# Designing an antibody Fv against a Vibrio ABC-three component protein

The target is ABC-three component system middle component 2, from Vibrio: MEILANFSNEGVFNTELEAGVRAICVLNEIYPKAIDIDIILKSDYMIVYSSDFNGPESIHQHIPNRKFALDVRYQVVKNGLELMKNFDMVEVVPTSNGLAYRATESVSPYLRLMTSPYSKKLIHNASWVSNLINSEEILNW

The starting binder is an antibody Fv: VH: EVQLVQSGAEVKKPGSSVKVSCKASGYTFTEANIHWVRQAPGQGLEWIGEIFPKSGWTKYNQKFKDRATLTVDKSTSTAYMELSSLRSEDTAVYYCARDGEYYNNNLLDVWGQGTLVTVSS VL: DIQMTQSPSSVSASVGDRVTITCKASQSISKNLAWYQQKPGKSPKLLIYKTGNLQSGVPSRFSDSGSGTDFTLTISSLQPEDFATYFCQQALSSPLTFGGGTKVEIK

Here is the predicted structure of the unmutated complex.
């Protein structure tokens, strides 16, 4: 799987790929649970800026206008999930409250190939966020 | 109506194995975890493990990891719990229970009627 | 593993009494607690989950409160059908663990 190896800072497609990878890291931690896009969007922001929420060290420097960042990130995260669905990393689960997303069994083998310091920090932050999902504390944000 | 119907009571000798069935109806079997919980006579409840029927993914209480095996048959909507190397302290009522269908995690909203397993020499 | 300590182990009460059962977690579980009722010879029945969420068909005389480590179940006016054993369960993490139970008996 070359998804992480193809990461770059160029273009909307690469940003969407990064958001997709962050999503499957979180979804893998909560497998076999499924969560909706609003929870995934909050997770994406928190995994990157985790220290702003009293979490582990943040992956990226904080963006001052937090509300606008979430609005812009919605479309990026949605498109990232669509990429992951096309790669068979995410499945869509219809629920009475709308669509939810779950990791597939393809995610764990792929994540085992992610061994860089950046990837380890990403997986660590995703694990922290998964605890907030399981406790439903993420709904307060 | 959501129902979980379990197999009948069993009497076993020490060292043998038991396999309890749990047939589900009234919901989409593949979308909710099935948990197994036991209760020794006059005692509290003890979690054995859970299975996600769609993929066969399992998680076990460490106490039972080497002796318990959870499986499903998706074609018959039936979950199974097998416990090997039985001892007298394994005498209990064994329950299957459904985890809620959506974001409910580890909330056992429907229970089977229970299966008494008696282990005696 | 998260230990759940339930008290009292039994309560003798009369119809109409207010009954309170407590449950303590060995570490914070936020609001990830469920309460079950079990009558003799029957399987457990989910009553309340995630603090304040009554399962469908559960009478309004049942309520709970708490967050973190300390939780209570209250039956505001005990009815004859409420004589049973009650269990709390933490739902945060595996292994799922239960309190030791509280038997509510006729005085």
């Amino acid at each position: 799987m070359e998804i992480l190896a193809n990461f770059s800072n160029e273009g909307v497609f690469n940003t969407e790929l990064e958001a997709g990878v962050r999503a499957i890291c979180v979804l893998n931690e909560i497998y076999p649970k499924a969560i909706d896009i609003d929870i995934i969007l909050k997770s994406d922001y928190m995994i990157v800026y985790s220290s702003d929420f009293n979490g582990p060290e943040s992956i990226h420097q904080h963006i001052p206008n937090r509300k606008f960042a979430l609005d812009v990130r919605y479309q990026v995260v949605k498109n990232g999930l669509e990429l992951m669905k096309n790669f068979d990393m995410v499945e869509v689960v219809p629920t009475s409250n709308g669509l939810a997303y779950r990791a597939t069994e393809s995610v764990s083998p792929y994540l085992r190939l992610m061994t860089s310091p950046y990837s380890k920090k990403l997986i660590h932050n995703a694990s922290w966020v998964s605890n907030l999902i399981n406790s439903e504390e993420i709904l307060n944000w | 109506e959501v129902q979980l119907v379990q197999s009948g009571a069993e009497v076993k000798k020490p060292g043998s194995s038991v396999k309890v069935s749990c047939k589900a109806s009234g919901y989409t079997f593949t979308e909710a975890n099935i948990h197994w919980v036991r209760q020794a006579p006059g005692q509290g409840l003890e979690w054995i493990g859970e299975i996600f029927p769609k993929s066969g993914w399992t998680k076990y209480n460490q106490k039972f990891k080497d002796r318990a095996t959870l499986t499903v048959d998706k074609s018959t909507s039936t979950a199974y719990m097998e416990l090997s190397s039985l001892r007298s302290e394994d005498t209990a009522v064994y329950y299957c229970a459904r985890d809620g269908e959506y974001y409910n995690n580890n909330l056992l909203d429907v229970w089977g009627q229970g299966t008494l397993v008696t282990v005696s020499s | 593993d998260i230990q759940m300590t339930q008290s009292p182990s039994s309560v003798s009460a009369s119809v109409g009494d207010r009954v309170t059962i407590t449950c303590k977690a060995s570490q914070s579980i936020s609001k990830n607690l469920a309460w079950y009722q079990q009558k003799p010879g029957k399987s457990p029945k989910l009553l309340i989950y995630k603090t304040g969420n009554l399962q469908s068909g559960v009478p309004s005389r049942f309520s709970d409160s708490g967050s973190g480590t300390d939780f209570t179940l209250t039956i505001s006016s005990l009815q004859p059908e409420d004589f049973a054993t009650y269990f709390c369960q933490q739902a945060l993490s595996s292994p799922l663990t239960f309190g030791g139970g509280t038997k509510v008996e006729i005085k």

Numbering runs sequentially along each chain, and binder residues are marked heavy or light.

The site includes the target's Tyr31–Asp36 loop, its Glu91–Glu105 stretch and a partly helical segment around Ser135. Initially, heavy Phe52 and Trp57 rest against target Tyr31 and Pro32. Salt bridges link heavy Glu31, heavy Lys54 and light Lys50 to target Arg102, Glu91 and Glu136, respectively.

All structures and effects on binding here are computed predictions, not measurements.

## Design 1

Q: Does heavy N33L/light N32V disrupt association with the target?

A: No, predicted association improves. Both asparagines only grazed the target. Now heavy Leu33 sits against target Pro32, light Val32 meets target Ser135, and light Ser30 gains a hydrogen bond to that serine's backbone. Nonpolar side chains may fit more snugly, though neither substitution is tested alone. This becomes the running best.

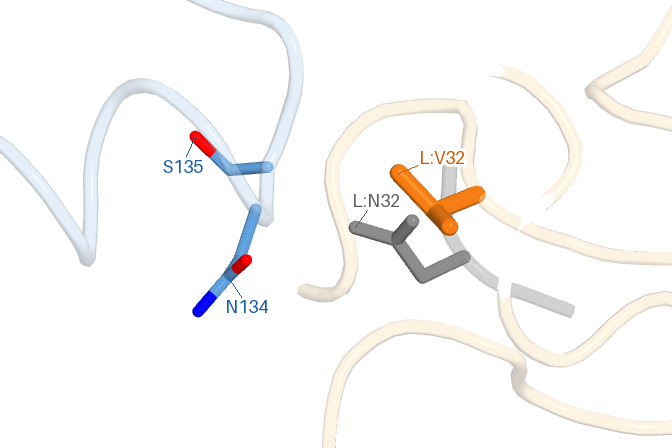
Light N32V near target Asn134 and Ser135, with the old side chain gray, the new one orange and target residues blue. Dashes in these pictures mark polar contacts in a single prediction; the discussion ignores those that don't recur across predictions.

## Design 2

Q: Does light V32E cost us anything in binding?

A: Yes, predicted binding falls. Glutamate keeps the valine's contact with target Ser135 but brings a negative charge close to target Glu136, which probably repels it. Light Val32 stays.

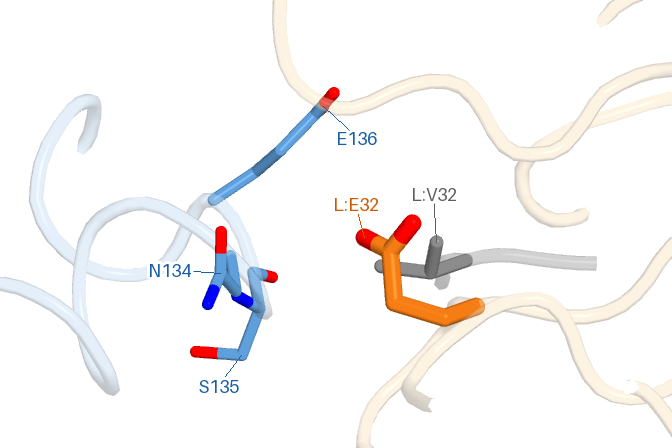
Light V32E beside target Asn134, Ser135 and Glu136.

## Design 3

Q: After heavy P53A, does the antibody bind more or less avidly?

A: Apparently neither; modelled binding looks about the same. Neither proline nor alanine makes lasting contact with the target from this CDR-H2 position. Elsewhere, heavy Tyr103 picks up target Ala34 without evident benefit. The substitution is not kept.

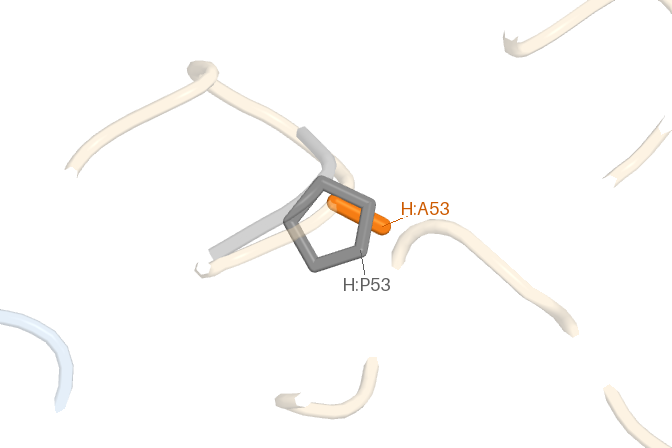
Heavy P53A, with no target residue close enough to draw.

## Design 4

Q: Does heavy N105W strengthen or weaken the complex?

A: It strengthens the predicted complex. In CDR-H3, asparagine touched only target Lys33, whereas tryptophan also reaches target Ile35 and Ile133. Its broad ring plausibly buries these hydrophobic side chains, outweighing a lost contact between heavy Phe52 and target Tyr31. Heavy Trp105 joins the running best.

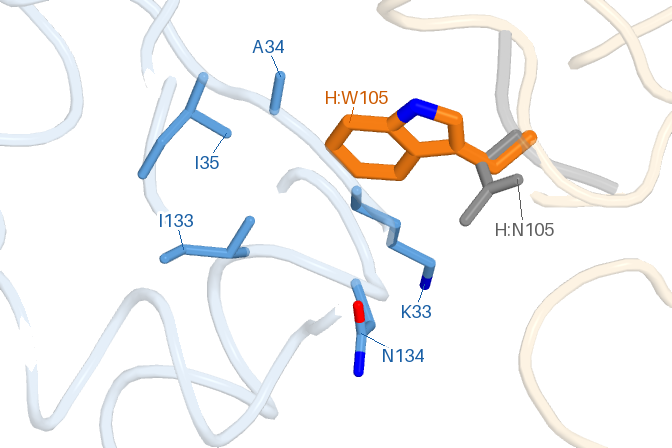
Heavy N105W among target Lys33, Ala34, Ile35, Ile133 and Asn134.

## Design 5

Q: Does heavy F52Q/W57L confer improved recognition of the target?

A: No, predicted recognition is far worse. Heavy Phe52 lay against target Pro32 and Arg102, and heavy Trp57 against target Tyr31 and Pro32. The variant cannot be placed reliably, so its contacts are unknown. Removing both rings may remove an anchor, and both are retained.

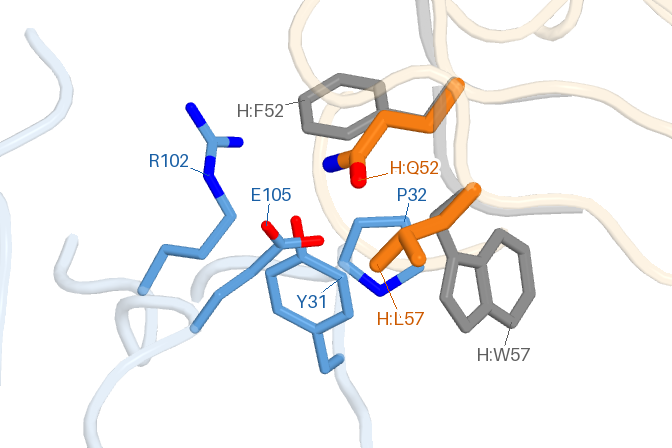
Heavy F52Q/W57L laid onto the earlier pose, near target Tyr31, Pro32, Arg102 and Glu105.

## Design 6

Q: Would you expect heavy Y102F to help the antibody engage the target?

A: No, computed engagement seems unaffected. In the running best, heavy Tyr102 contacts target Ala34, Ile35, Thr95 and Ala100, and hydrogen-bonds to the side chain and backbone of target Asp36. Phenylalanine loses only Asp36, which gains a hydrogen bond from heavy Tyr103. The ring may matter more than the hydroxyl, or the neighbor may compensate. Tyrosine stays.

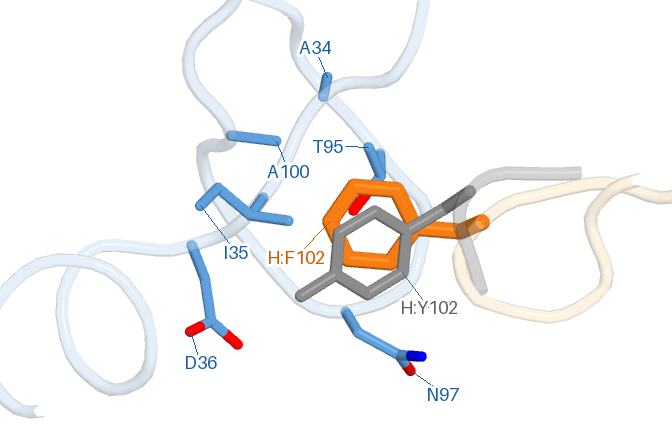
Heavy Y102F with target Ala34, Ile35, Asp36, Thr95 and Ala100.

## Design 7

Q: Does heavy F52Y/K54R/Y102F disrupt association with the target?

A: Yes, predicted association worsens. Heavy Tyr52 adds a hydrogen bond to target Arg102, but heavy Glu31 loses its salt bridge there. Heavy Arg54 gives up the lysine's bridge to target Glu91 while remaining near the positive target Arg102. Heavy Phe102 loses target Ile35 and Asp36.

Since Y102F alone is tolerated, the lost bridges are likelier causes. The running best stands.

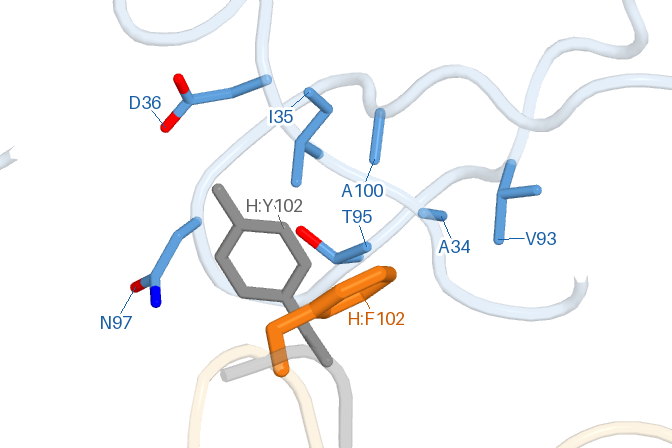
Heavy Y102F amid target Ala34, Ile35, Asp36, Val93, Thr95 and Ala100.

## Design 8

Q: Does heavy L33V/Y103M with light S30H cost us anything in binding?

A: No, it gains predicted binding. Heavy Tyr103 only brushed target Glu136, while flexible methionine settles against target Ile39, Glu136 and Leu139, a partly hydrophobic surface that should suit it. Light His30 trades serine's hydrogen bond for contact with target Ser135 and Glu137. Heavy Val33 largely withdraws from target Pro32, and heavy Phe52 regains target Tyr31.

No substitution can be credited alone, and all three enter the running best.

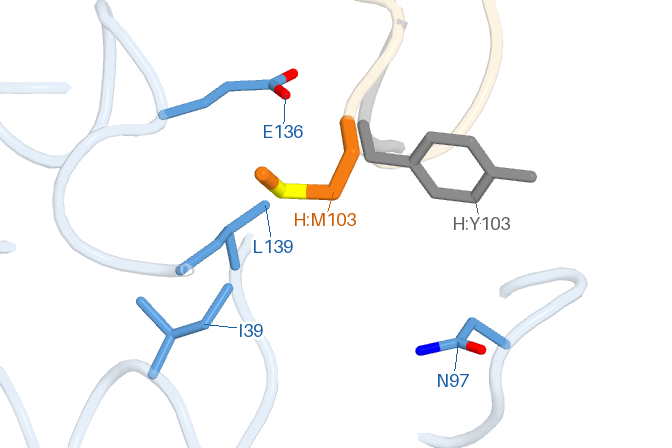
Heavy Y103M beside target Ile39, Asn97, Glu136 and Leu139.

## Design 9

Q: After light H30Y, does the antibody bind more or less avidly?

A: Apparently neither; predicted binding holds. Both rings lie against target Ser135 and Glu137, suggesting that either serves this spot. Light His30 remains.

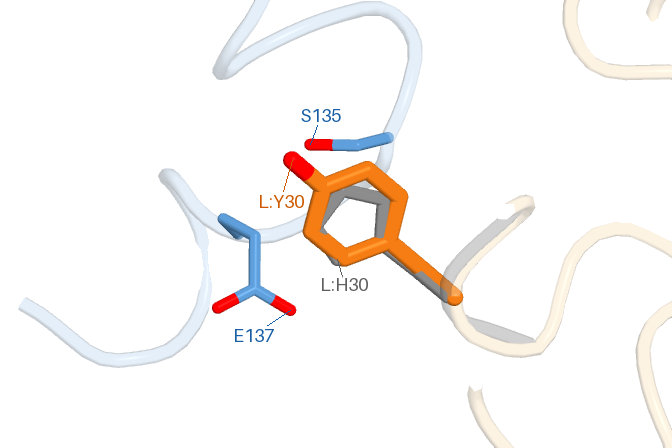
Light H30Y next to target Ser135 and Glu137.

## Design 10

Q: Does heavy F52W/K54N strengthen or weaken the complex?

A: It greatly weakens the modelled complex. The bulkier heavy Trp52 keeps target Pro32 and Arg102 but loses Tyr31. Neutral heavy Asn54 drops the salt bridge to target Glu91, and the bridge from heavy Glu31 to target Arg102 also goes. These losses seem to outweigh a new hydrogen bond from light His30 to target Glu137. Neither substitution is kept.

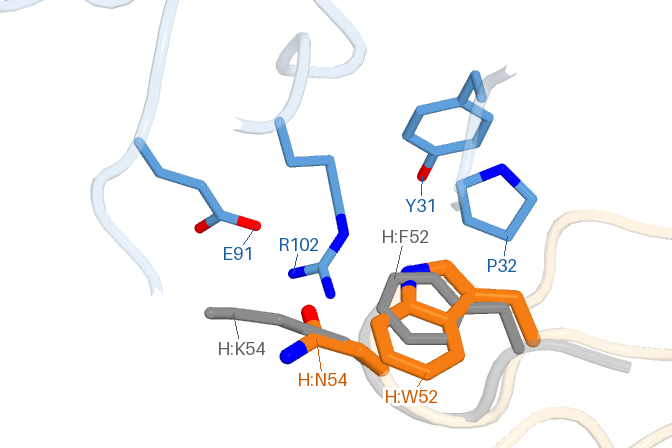
Heavy F52W/K54N with target Tyr31, Pro32, Glu91 and Arg102.

## Design 11

Q: Does heavy W57Y/Y102R confer improved recognition of the target?

A: No, computed recognition worsens. Heavy Tyr57 preserves the contacts with target Tyr31 and Pro32. Heavy Arg102 forms a salt bridge with target Asp36 but abandons target Ile35, Thr95 and Ala100. Nearby, heavy Met103 loses target Ile39, while heavy Glu101 gains a hydrogen bond to target Ser96.

The polar gains apparently cannot replace the lost packing, though the smaller ring at heavy 57 may also matter. Both substitutions are dropped.

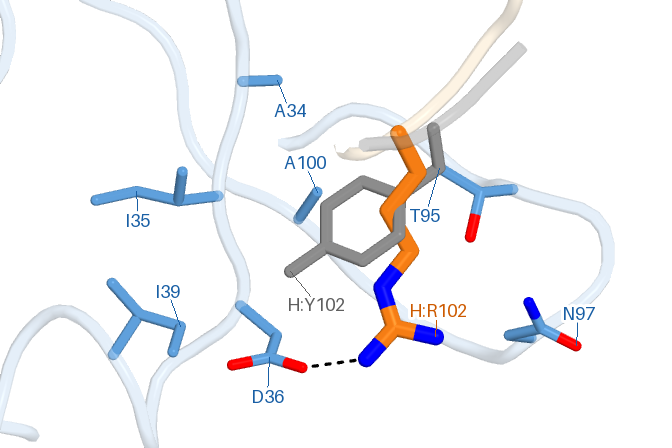
Heavy Y102R near target Ile35, Asp36, Ile39, Thr95, Asn97 and Ala100.

## Design 12

Q: Would you expect heavy F52D to help the antibody engage the target?

A: No, it is predicted to hinder engagement severely. Aspartate keeps target Pro32 and forms a salt bridge with target Arg102, but heavy Glu31 loses its own bridge to that arginine. The ring's contact with target Tyr31 disappears, and heavy Tyr102 loses target Ala100. The design seems to sacrifice aromatic packing merely to exchange bridges. Heavy Phe52 stays.

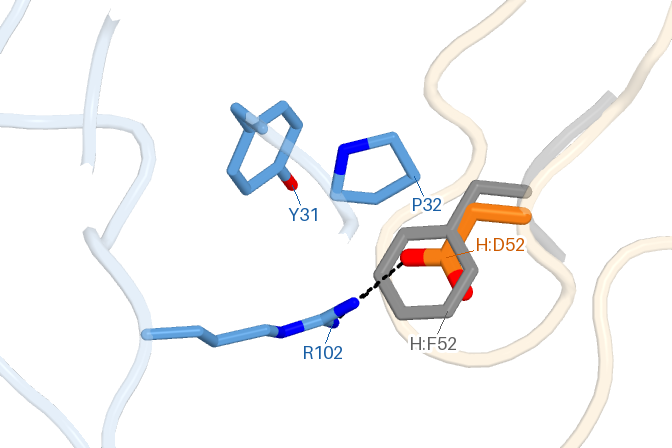
Heavy F52D beside target Tyr31, Pro32 and Arg102.

## Design 13

Q: Does heavy S55D/E101D/Y102N disrupt association with the target?

A: Yes, modelled association suffers. Heavy Asp55 replaces serine's hydrogen bond to target Glu105 with a likely repulsion. Heavy 101 only skims the target with either acid. Of the tyrosine's partners, heavy Asn102 keeps only target Asn97, and heavy Met103 shifts from target Ile39 to Ile133. Charge mismatch and lost packing could both contribute. The running best is unchanged.

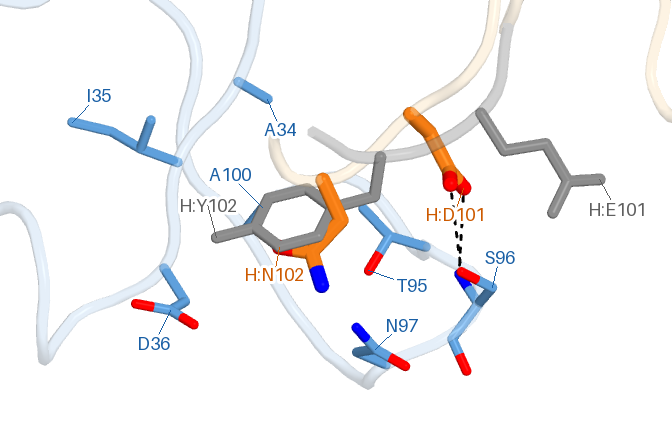
Heavy E101D/Y102N with target Ile35, Asp36, Thr95, Ser96, Asn97 and Ala100.

## Design 14

Q: Does heavy K54N/Y102K cost us anything in binding?

A: Yes, much predicted binding is lost. Heavy Asn54 scarcely reaches target Glu91, the lysine's salt-bridge partner. Heavy Lys102 leaves the tyrosine's place by target Asp36, touching target Val93 and forming backbone-mediated hydrogen bonds with target Pro94 and Arg102. Heavy Met103 trades target Ile39 for Ala34 and Ala100, and heavy Glu31 loses its bridge. The new contacts apparently cannot compensate, and neither substitution is kept.

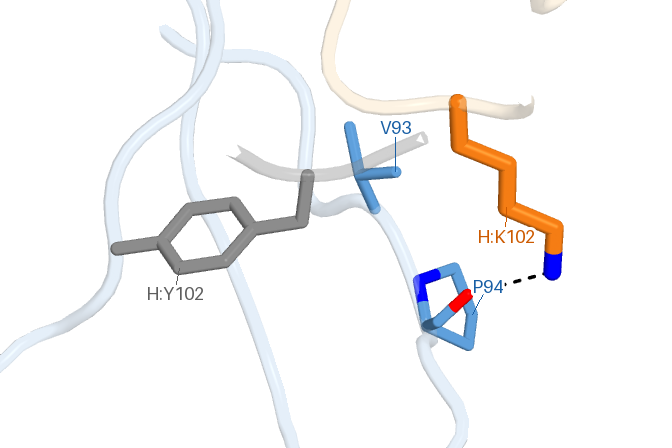
Heavy Y102K near target Val93 and Pro94, with the old binder laid onto the new pose.

## What the target wants

The overall best is design 8, carrying heavy N33V/Y103M/N105W and light S30H/N32V: VH: EVQLVQSGAEVKKPGSSVKVSCKASGYTFTEAVIHWVRQAPGQGLEWIGEIFPKSGWTKYNQKFKDRATLTVDKSTSTAYMELSSLRSEDTAVYYCARDGEYMNWNLLDVWGQGTLVTVSS VL: DIQMTQSPSSVSASVGDRVTITCKASQSIHKVLAWYQQKPGKSPKLLIYKTGNLQSGVPSRFSDSGSGTDFTLTISSLQPEDFATYFCQQALSSPLTFGGGTKVEIK

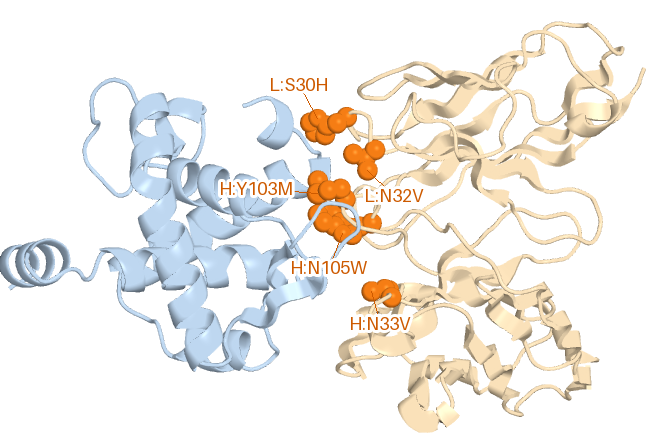
The final complex, target pale blue and binder pale orange, with side chains that differ from the start as orange spheres.

Its interface is confidently modelled, and its predicted binding is far better than the starting antibody's.

The predictions favor aromatic heavy Phe52 and Trp57 over target Tyr31 and Pro32, and tyrosine or phenylalanine at heavy 102, near target Thr95 and Ala100. They also favor hydrophobic reach from heavy Trp105 to target Ile35 and Ile133, and probably from heavy Met103 to target Ile39 and Leu139. Around target Ser135, light Val32, light Leu92 and either histidine or tyrosine at light 30 fit well.

The favored designs preserve the salt bridges of heavy Glu31, heavy Lys54 and light Lys50. The predictions argue against acids beside the target's glutamates, at light 32 and possibly heavy 55, and against trading a well-seated ring for a charged side chain, even one that forms a salt bridge.